Client: The target is Plasmid stabilization system protein.

Target sequence: MNILFTKAFDAEFEALSRPLQEKSRKTLDTFLRCYESRRFPKGLRIHKCGPFLSLSVTMQYRIFVLPVEGGLSFVFIGSHNDADRYLKK

Starting binder: GPEIIVPTFFYDRANDRVTLDVFIFPEEDEDADEDGDAPAPDLVTATLDAPDADGDMAMRLTPPPEGLSPEELARAREMIRAAVRERLAAQ

A model of the two together, with the target as the first chain:
């Protein structure tokens, strides 16, 4: 399965503080490990937002994942307010 | 009702069989919010055989989902069939 990160995701990730970058990286690693094991504990909060999987990095920060041909594309990272604006596009 | 997201889809033309990964999100109650105590989804691999004479595609879910009521599971299976039909029609 292919794992892709969009240029937009990379740009938003680079703009995060170092602590948020580290926490986001841990969230991504946890998500991918859970995907491989087919087990998602309640500590990793995931829900559906339109066509996206939404991963909670913190109470305020979200990652959107979009299924694409051949895998998953990480398309957004930002505040929950930015996530709401992203969904309205 | 439950919702699904399909991360992978594979059509085996030689055996006329579909394999896909599916996130199945249980129906949330009225008190849940997007950041609240939403139940974790099931992630399963669905294997579907070619439609029979009635149009039914036999389906196996591996591992069997554990977070769904019988009614939610029945609806999720119908949603998976619909998603498979839509994907096959687009090919």
């Amino acid at each position: 399965m292919n794992i892709l990160f969009t240029k937009a995701f990379d740009a938003e990730f680079e703009a995060l503080s170092r602590p948020l970058q580290e926490k986001s990286r841990k969230t991504l690693d946890t998500f991918l490990r859970c995907y491989e094991s087919r087990r998602f504990p309640k500590g990793l909060r995931i829900h559906k937002c339109g066509p996206f999987l939404s991963l909670s990095v913190t109470m305020q920060y979200r990652i959107f994942v979009l299924p694409v041909e051949g895998g998953l594309s990480f398309v957004f990272i930002g505040s929950h307010n930015d996530a709401d604006r992203y969904l309205k596009k | 009702g439950p919702e699904i997201i399909v991360p992978t889809f594979f059509y085996d033309r030689a055996n006329d069989r579909v394999t896909l990964d599916v996130f199945i999100f249980p129906e949330e109650d009225e008190d849940a919010d997007e950041d609240g105590d939403a139940p974790a989804p099931d992630l399963v691999t669905a294997t579907l055989d070619a439609p029979d004479a009635d149009g039914d595609m036999a389906m196996r879910l591996t591992p069997p989902p554990e977070g769904l009521s019988p009614e939610e599971l029945a609806r999720a299976r119908e949603m998976i069939r619909a998603a498979v039909r839509e994907r096959l029609a687009a090919q």

Consultant: All structures and effects here are computed predictions; no binding has been measured.

Client: The first binder mutant has I to E at position 5, D to E at 21 and 35, and L to M at 43. I5 touches target K48, L53 and P67, while D21 and L43 meet target Y35 and R38.

Consultant: Predicted affinity decreases sharply, and no reliable complex emerges. A charge beside nonpolar target L53 and P67 may contribute.

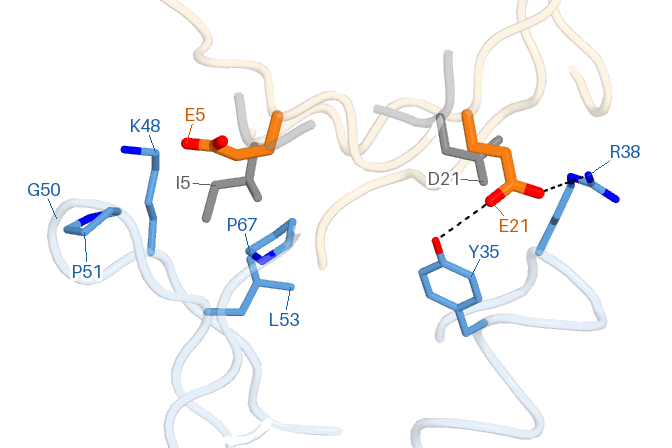
Changes at 5 and 21 near target Y35, R38 and L53, with old side chains gray, new ones orange and target residues blue. The close-ups each come from a single predicted structure, whose polar contacts are dashed; the discussion ignores those that don't recur across predictions.

Client: What about E to D at position 3, I to V at 5, F to H at 23 and P to F at 41? E3 pairs with target K48, and F23 sits among target F31, Y35, F40 and L53.

Consultant: This is predicted to impair binding severely, leaving the binder's placement uncertain. Histidine may be too polar for that hydrophobic patch.

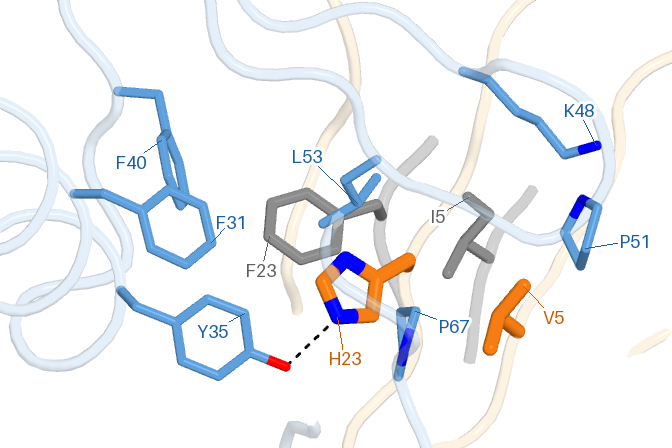
Changes at 23 and 5 near target F31, Y35 and L53.

Client: And E to Y at position 34, D to Q at 35 and A to W at 40? Binder A40, in a loop, rests on target F40.

Consultant: Predicted affinity decreases. Tryptophan lies against target K42 and R45 instead, and binder F25 loses target I46, so the bulk may disturb nearby packing.

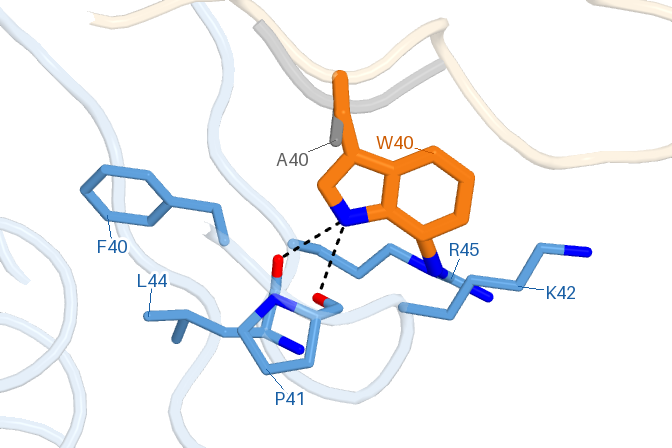
A to W at position 40 near target F40, K42 and R45.

Client: Next is P to A at position 7, D to Y at 21 and E to K at 34. P7 touches target Y35 and L72; D21 hydrogen-bonds to target Y35 and pairs with its R38.

Consultant: Predicted affinity decreases greatly, with no dependable docking. Tyrosine cannot keep that salt bridge, which is one possible cause.

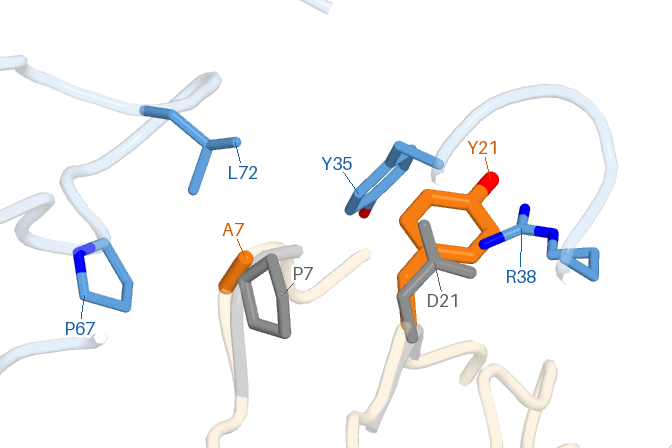
Changes at 7 and 21, overlaid on the parent pose, near target Y35, R38 and L72.

Client: How about E to L at position 3, F to W at 23, F to I at 25 and A to I at 40? Both phenylalanines touch target L53, and F25 also covers target I46, H47 and K48.

Consultant: These are predicted to impair binding badly. No trustworthy arrangement appears, perhaps because the third strand's aromatic pair needs its original shape.

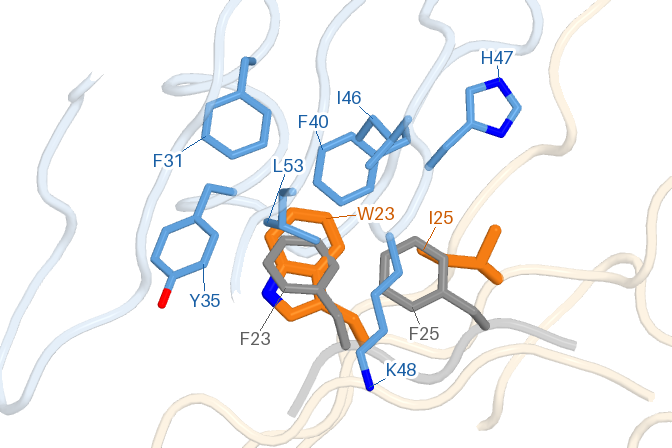
Changes at 23 and 25 near target Y35, I46 and L53.

Client: And I to R at position 5, T to S at 19 and A to G at 53? Only I5 has steady contacts, around target L53.

Consultant: Predicted affinity decreases. Arginine hydrogen-bonds to the target G50 backbone, which probably fails to repay the lost packing.

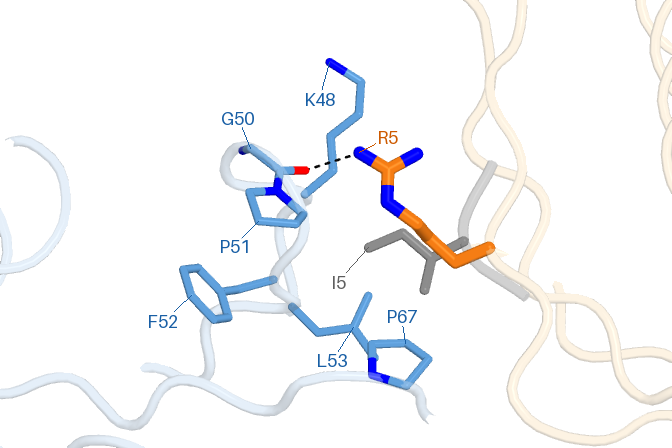
I to R at position 5 near target G50 and L53.

Client: What of F to V at position 10 and A to P at 40? F10 has no steady partner; binder A40 touches target F40.

Consultant: The pair is predicted to improve binding, and this mutant becomes the parent sequence. Proline only grazes target F40 and P41, and valine stays off the interface, so contacts don't explain the gain.

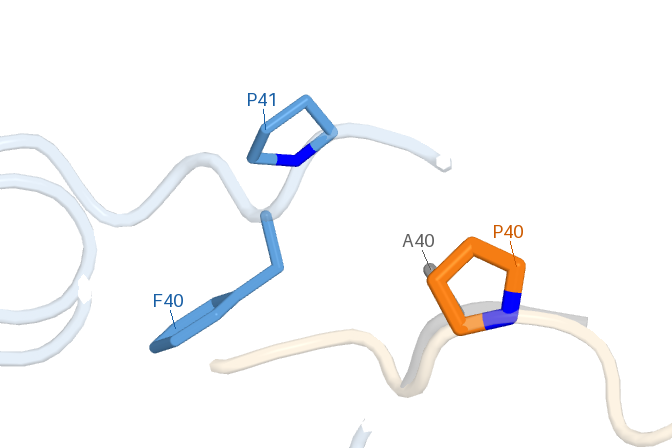
A to P at position 40 beside target F40 and P41.

Client: Now F to M at position 23, F to Y at 25, L to R at 43 and T to E at 45. F23 and L43 share target Y35 and F40.

Consultant: Predicted affinity decreases steeply, without a credible complex. Arginine at 43 might repel nearby target R38.

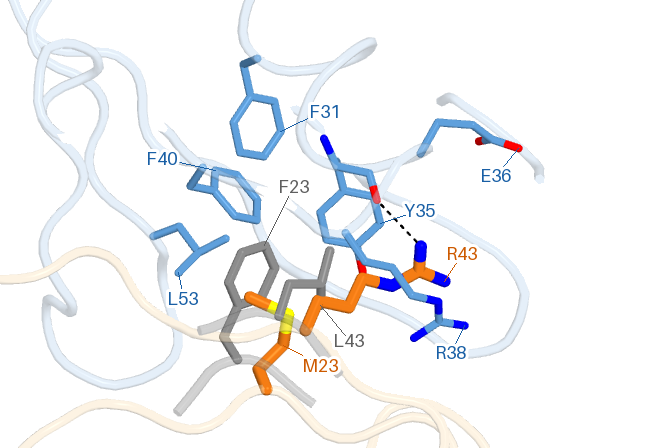
Changes at 43 and 23 near target Y35, R38 and F40.

Client: And I to V at position 4 with P to S at 63? I4 brushes target K48; P63 leans on target R38.

Consultant: That is predicted to impair binding. Valine keeps its light touch, but serine loses target R38, the likelier cause.

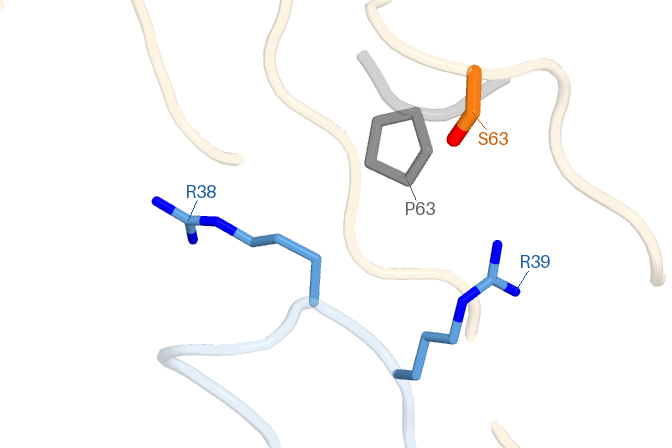
P to S at position 63 near target R38 and R39.

Client: Consider I to Q at position 5, E to Q at 34, D to E at 35 and E to L at 66. Only I5 packs closely, on target K48, L53 and P67.

Consultant: Predicted affinity decreases markedly. Binder Q5 hydrogen-bonds to the target P51 backbone and binder E35 pairs with target R62, but losing position 5's contact with target L53 may matter more.

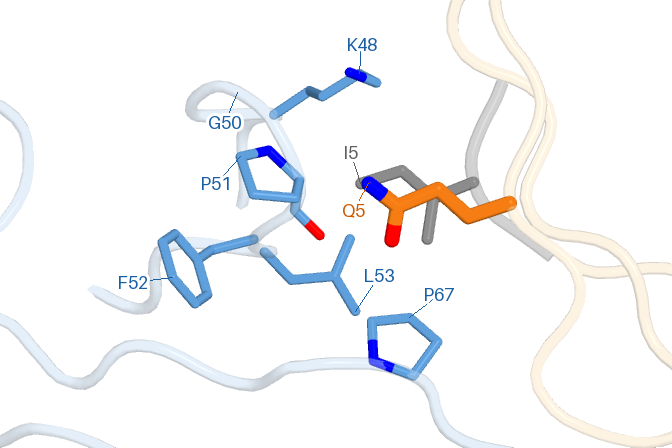
I to Q at position 5 near target P51 and L53.

Client: What about I to Y at position 5, E to L at 34 and T to S at 45? I5 fills that same patch; T45 skims target R38.

Consultant: This is predicted to impair binding. Tyrosine keeps the packing, adds target F52 and hydrogen-bonds to the target backbone at P51 and V65, while serine loses target R38. The contacts give no clear explanation.

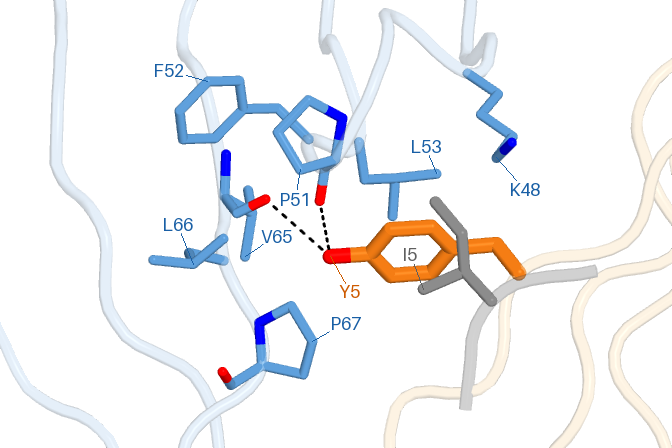
I to Y at position 5 near target P51, F52 and V65.

Client: And I to P at position 5, P to F at 7, T to N at 8 and R to E at 13? I5 touches target L53, P7 target Y35 and L72, and T8 target M1.

Consultant: Predicted affinity decreases drastically, and placement is unreliable. Proline at 5 might distort the binder's first strand.

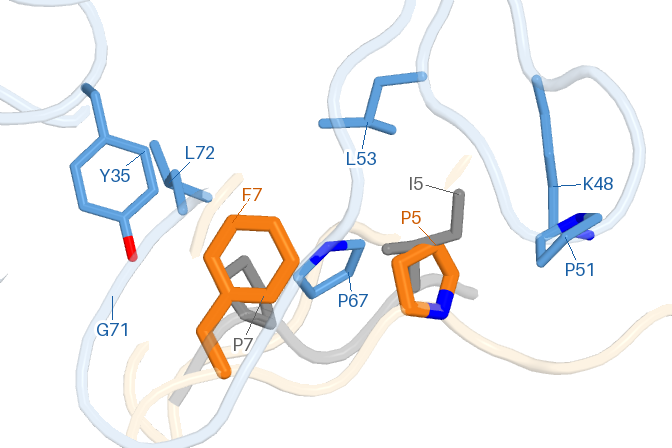
Changes at 7 and 5 near target Y35, L53 and L72.

Client: Next, P to S at position 7, T to Q at 8 and E to P at 30. P7 and T8 have those same partners; E30 has none.

Consultant: Predicted affinity increases, and all three join the parent sequence. Serine hydrogen-bonds to target Y35 and touches its P67; glutamine keeps target M1 and hydrogen-bonds to the target G71 backbone. These bonds plausibly help, though no change is isolated.

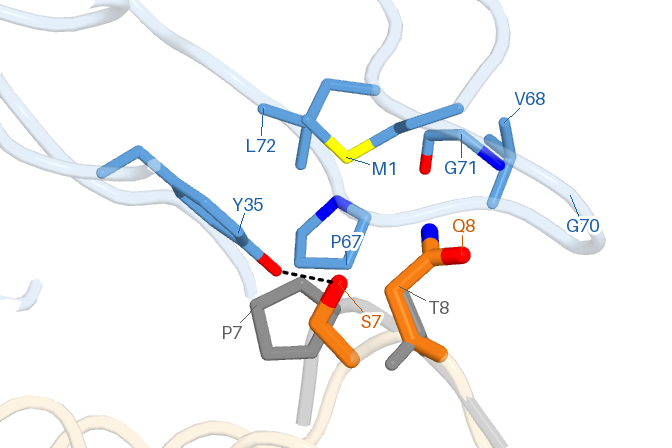
Changes at 7 and 8 near target M1, Y35 and G71.

Client: How about Q to N at position 8, D to V at 21 and L to Y at 43? Q8 reaches target G71; D21 and L43 hold target Y35 and R38.

Consultant: These are predicted to impair binding strongly. Asparagine bonds to target G70 and tyrosine to target Y35, but valine has no steady contact and binder S7 loses its hydrogen bond. The disrupted polar network probably contributes.

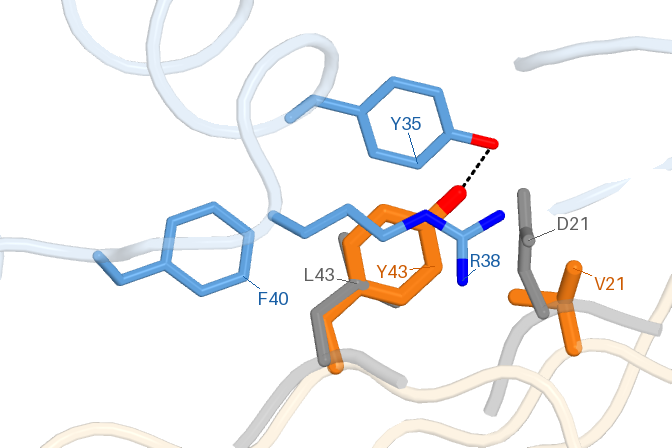
Changes at 43 and 21 near target Y35, R38 and F40.

Client: And E to Q at position 3, S to G at 7 and F to M at 23? E3 pairs with target K48; S7 and F23 meet target Y35.

Consultant: Predicted affinity decreases sharply. The salt bridge and serine's hydrogen bond disappear, and methionine misses target F31. Any of these could matter.

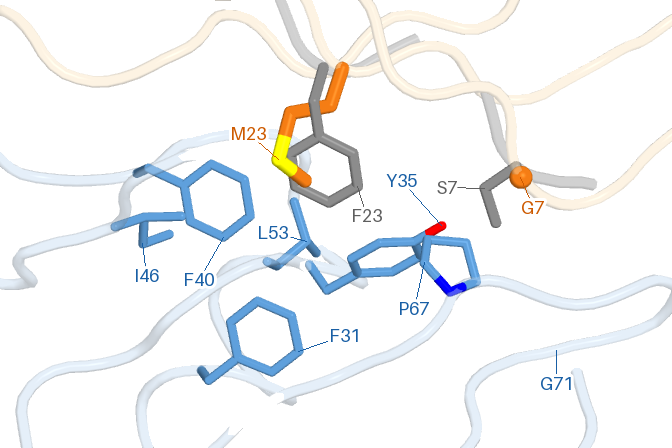
Changes at 23 and 7 near target F31, Y35 and P67.

Client: What of I to T at position 4, F to M at 23 and L to A at 43? F23 and L43 both press on target Y35 and F40.

Consultant: This is predicted to impair binding greatly. Alanine falls short of target Y35, methionine misses target F31, and binder S7 loses its hydrogen bond. The aromatic patch may be underfilled.

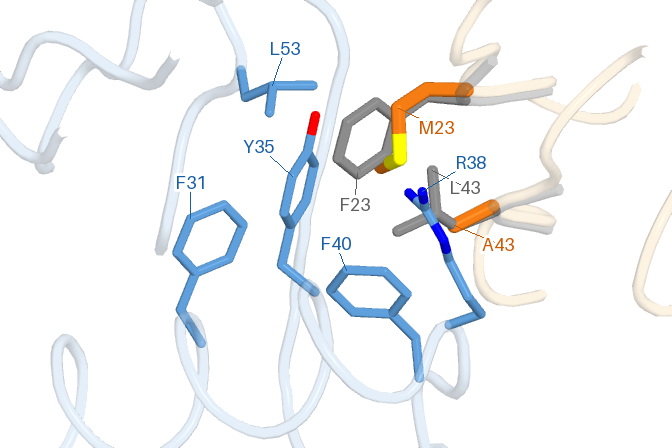
Changes at 23 and 43 near target F31, Y35 and F40.

Client: Now D to E at position 33, P to F at 40, D to F at 42 and E to A at 71. Only binder P40 has a steady partner, target F40.

Consultant: Predicted affinity increases, making this the parent sequence. Binder F40 touches target K42 and forms a backbone hydrogen bond with target F40. Binder E28 pairs with target K42, and binder G36 makes backbone bonds to target K42 and G43. A better-seated loop may outweigh lost contacts with target F31 and I46.

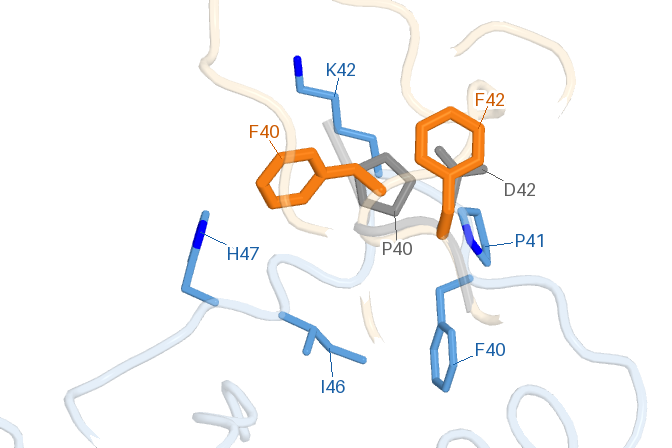
Changes at 40 and 42 near target F40 and K42.

Client: And D to E at position 35 with A to Q at 38? D35 grazes target K42, and binder A38 shares a backbone hydrogen bond with that lysine.

Consultant: Predicted affinity decreases steeply. The binder shifts, its Q38 meets target I46 instead, and its Q8 loses target M1 and G71. This loop may help position the whole binder.

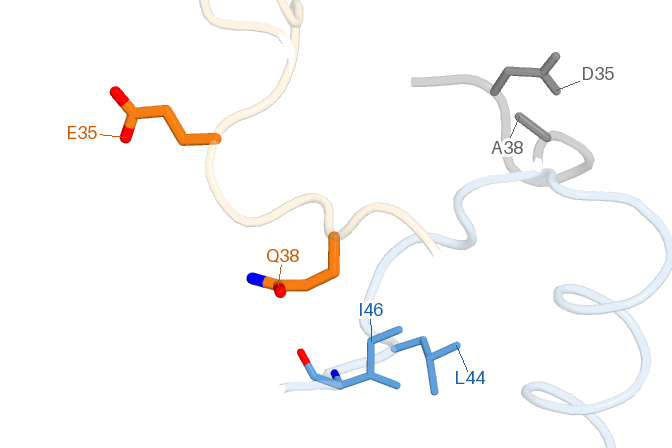
Changes at 38 and 35 near target L44 and I46, with the old binder overlaid on the new pose.

Client: What about I to L at position 5, F to N at 40, P to N at 41 and L to Y at 43? I5 sits by target L53; the other three contact target F40.

Consultant: They are predicted to impair binding severely. Leucine misses target L53, binder N41 makes only glancing contacts, and binder N40 and Y43 hydrogen-bond to target K42 and Y35. Those bonds seemingly cannot replace the lost packing.

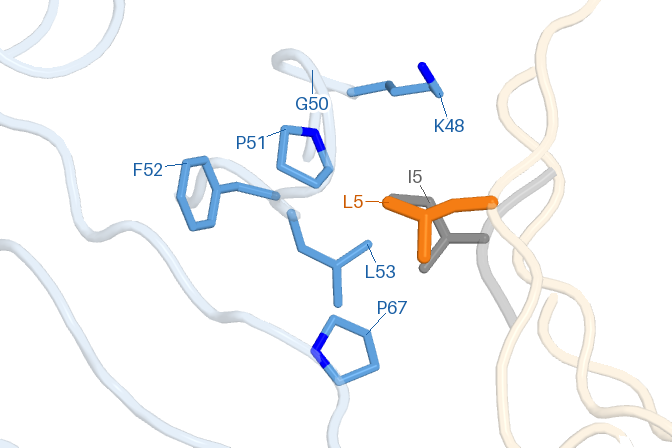
I to L at position 5 near target P51, F52 and L53.

Client: Which design comes out best?

Consultant: The one carrying S7, Q8, V10, P30, E33, F40, F42 and A71, with predicted affinity far above the start: GPEIIVSQFVYDRANDRVTLDVFIFPEEDPDAEEDGDAPFPFLVTATLDAPDADGDMAMRLTPPPEGLSPAELARAREMIRAAVRERLAAQ

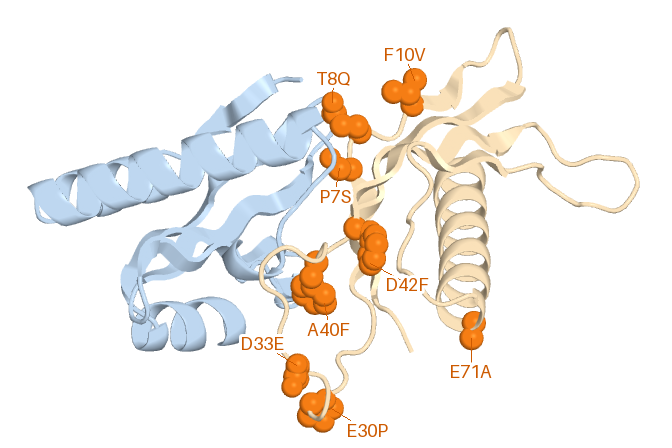
The final complex, target pale blue and binder pale orange, with side chains that differ from the start as orange spheres.

Client: What does this target want from a binder?

Consultant: The predictions favor a hydrophobic center: binder I5 and F25 by target K48 and L53, and binder F23 and L43 against target Y35 and F40. Around it, they favor a short acid at 21 for target Y35 and R38, serine at 7 for target Y35, glutamine at 8 for the target backbone, and proline at 63 on target R38. The preferred binder loop, with E28, G36, A38 and F40, engages target K42.

They disfavor polar replacements at 5, reshaping 23 or 43, and enlarging 35 and 38 together, and extra hydrogen bonds do not reliably raise predicted affinity. Every mutant combines changes, so these single-position preferences remain inferences.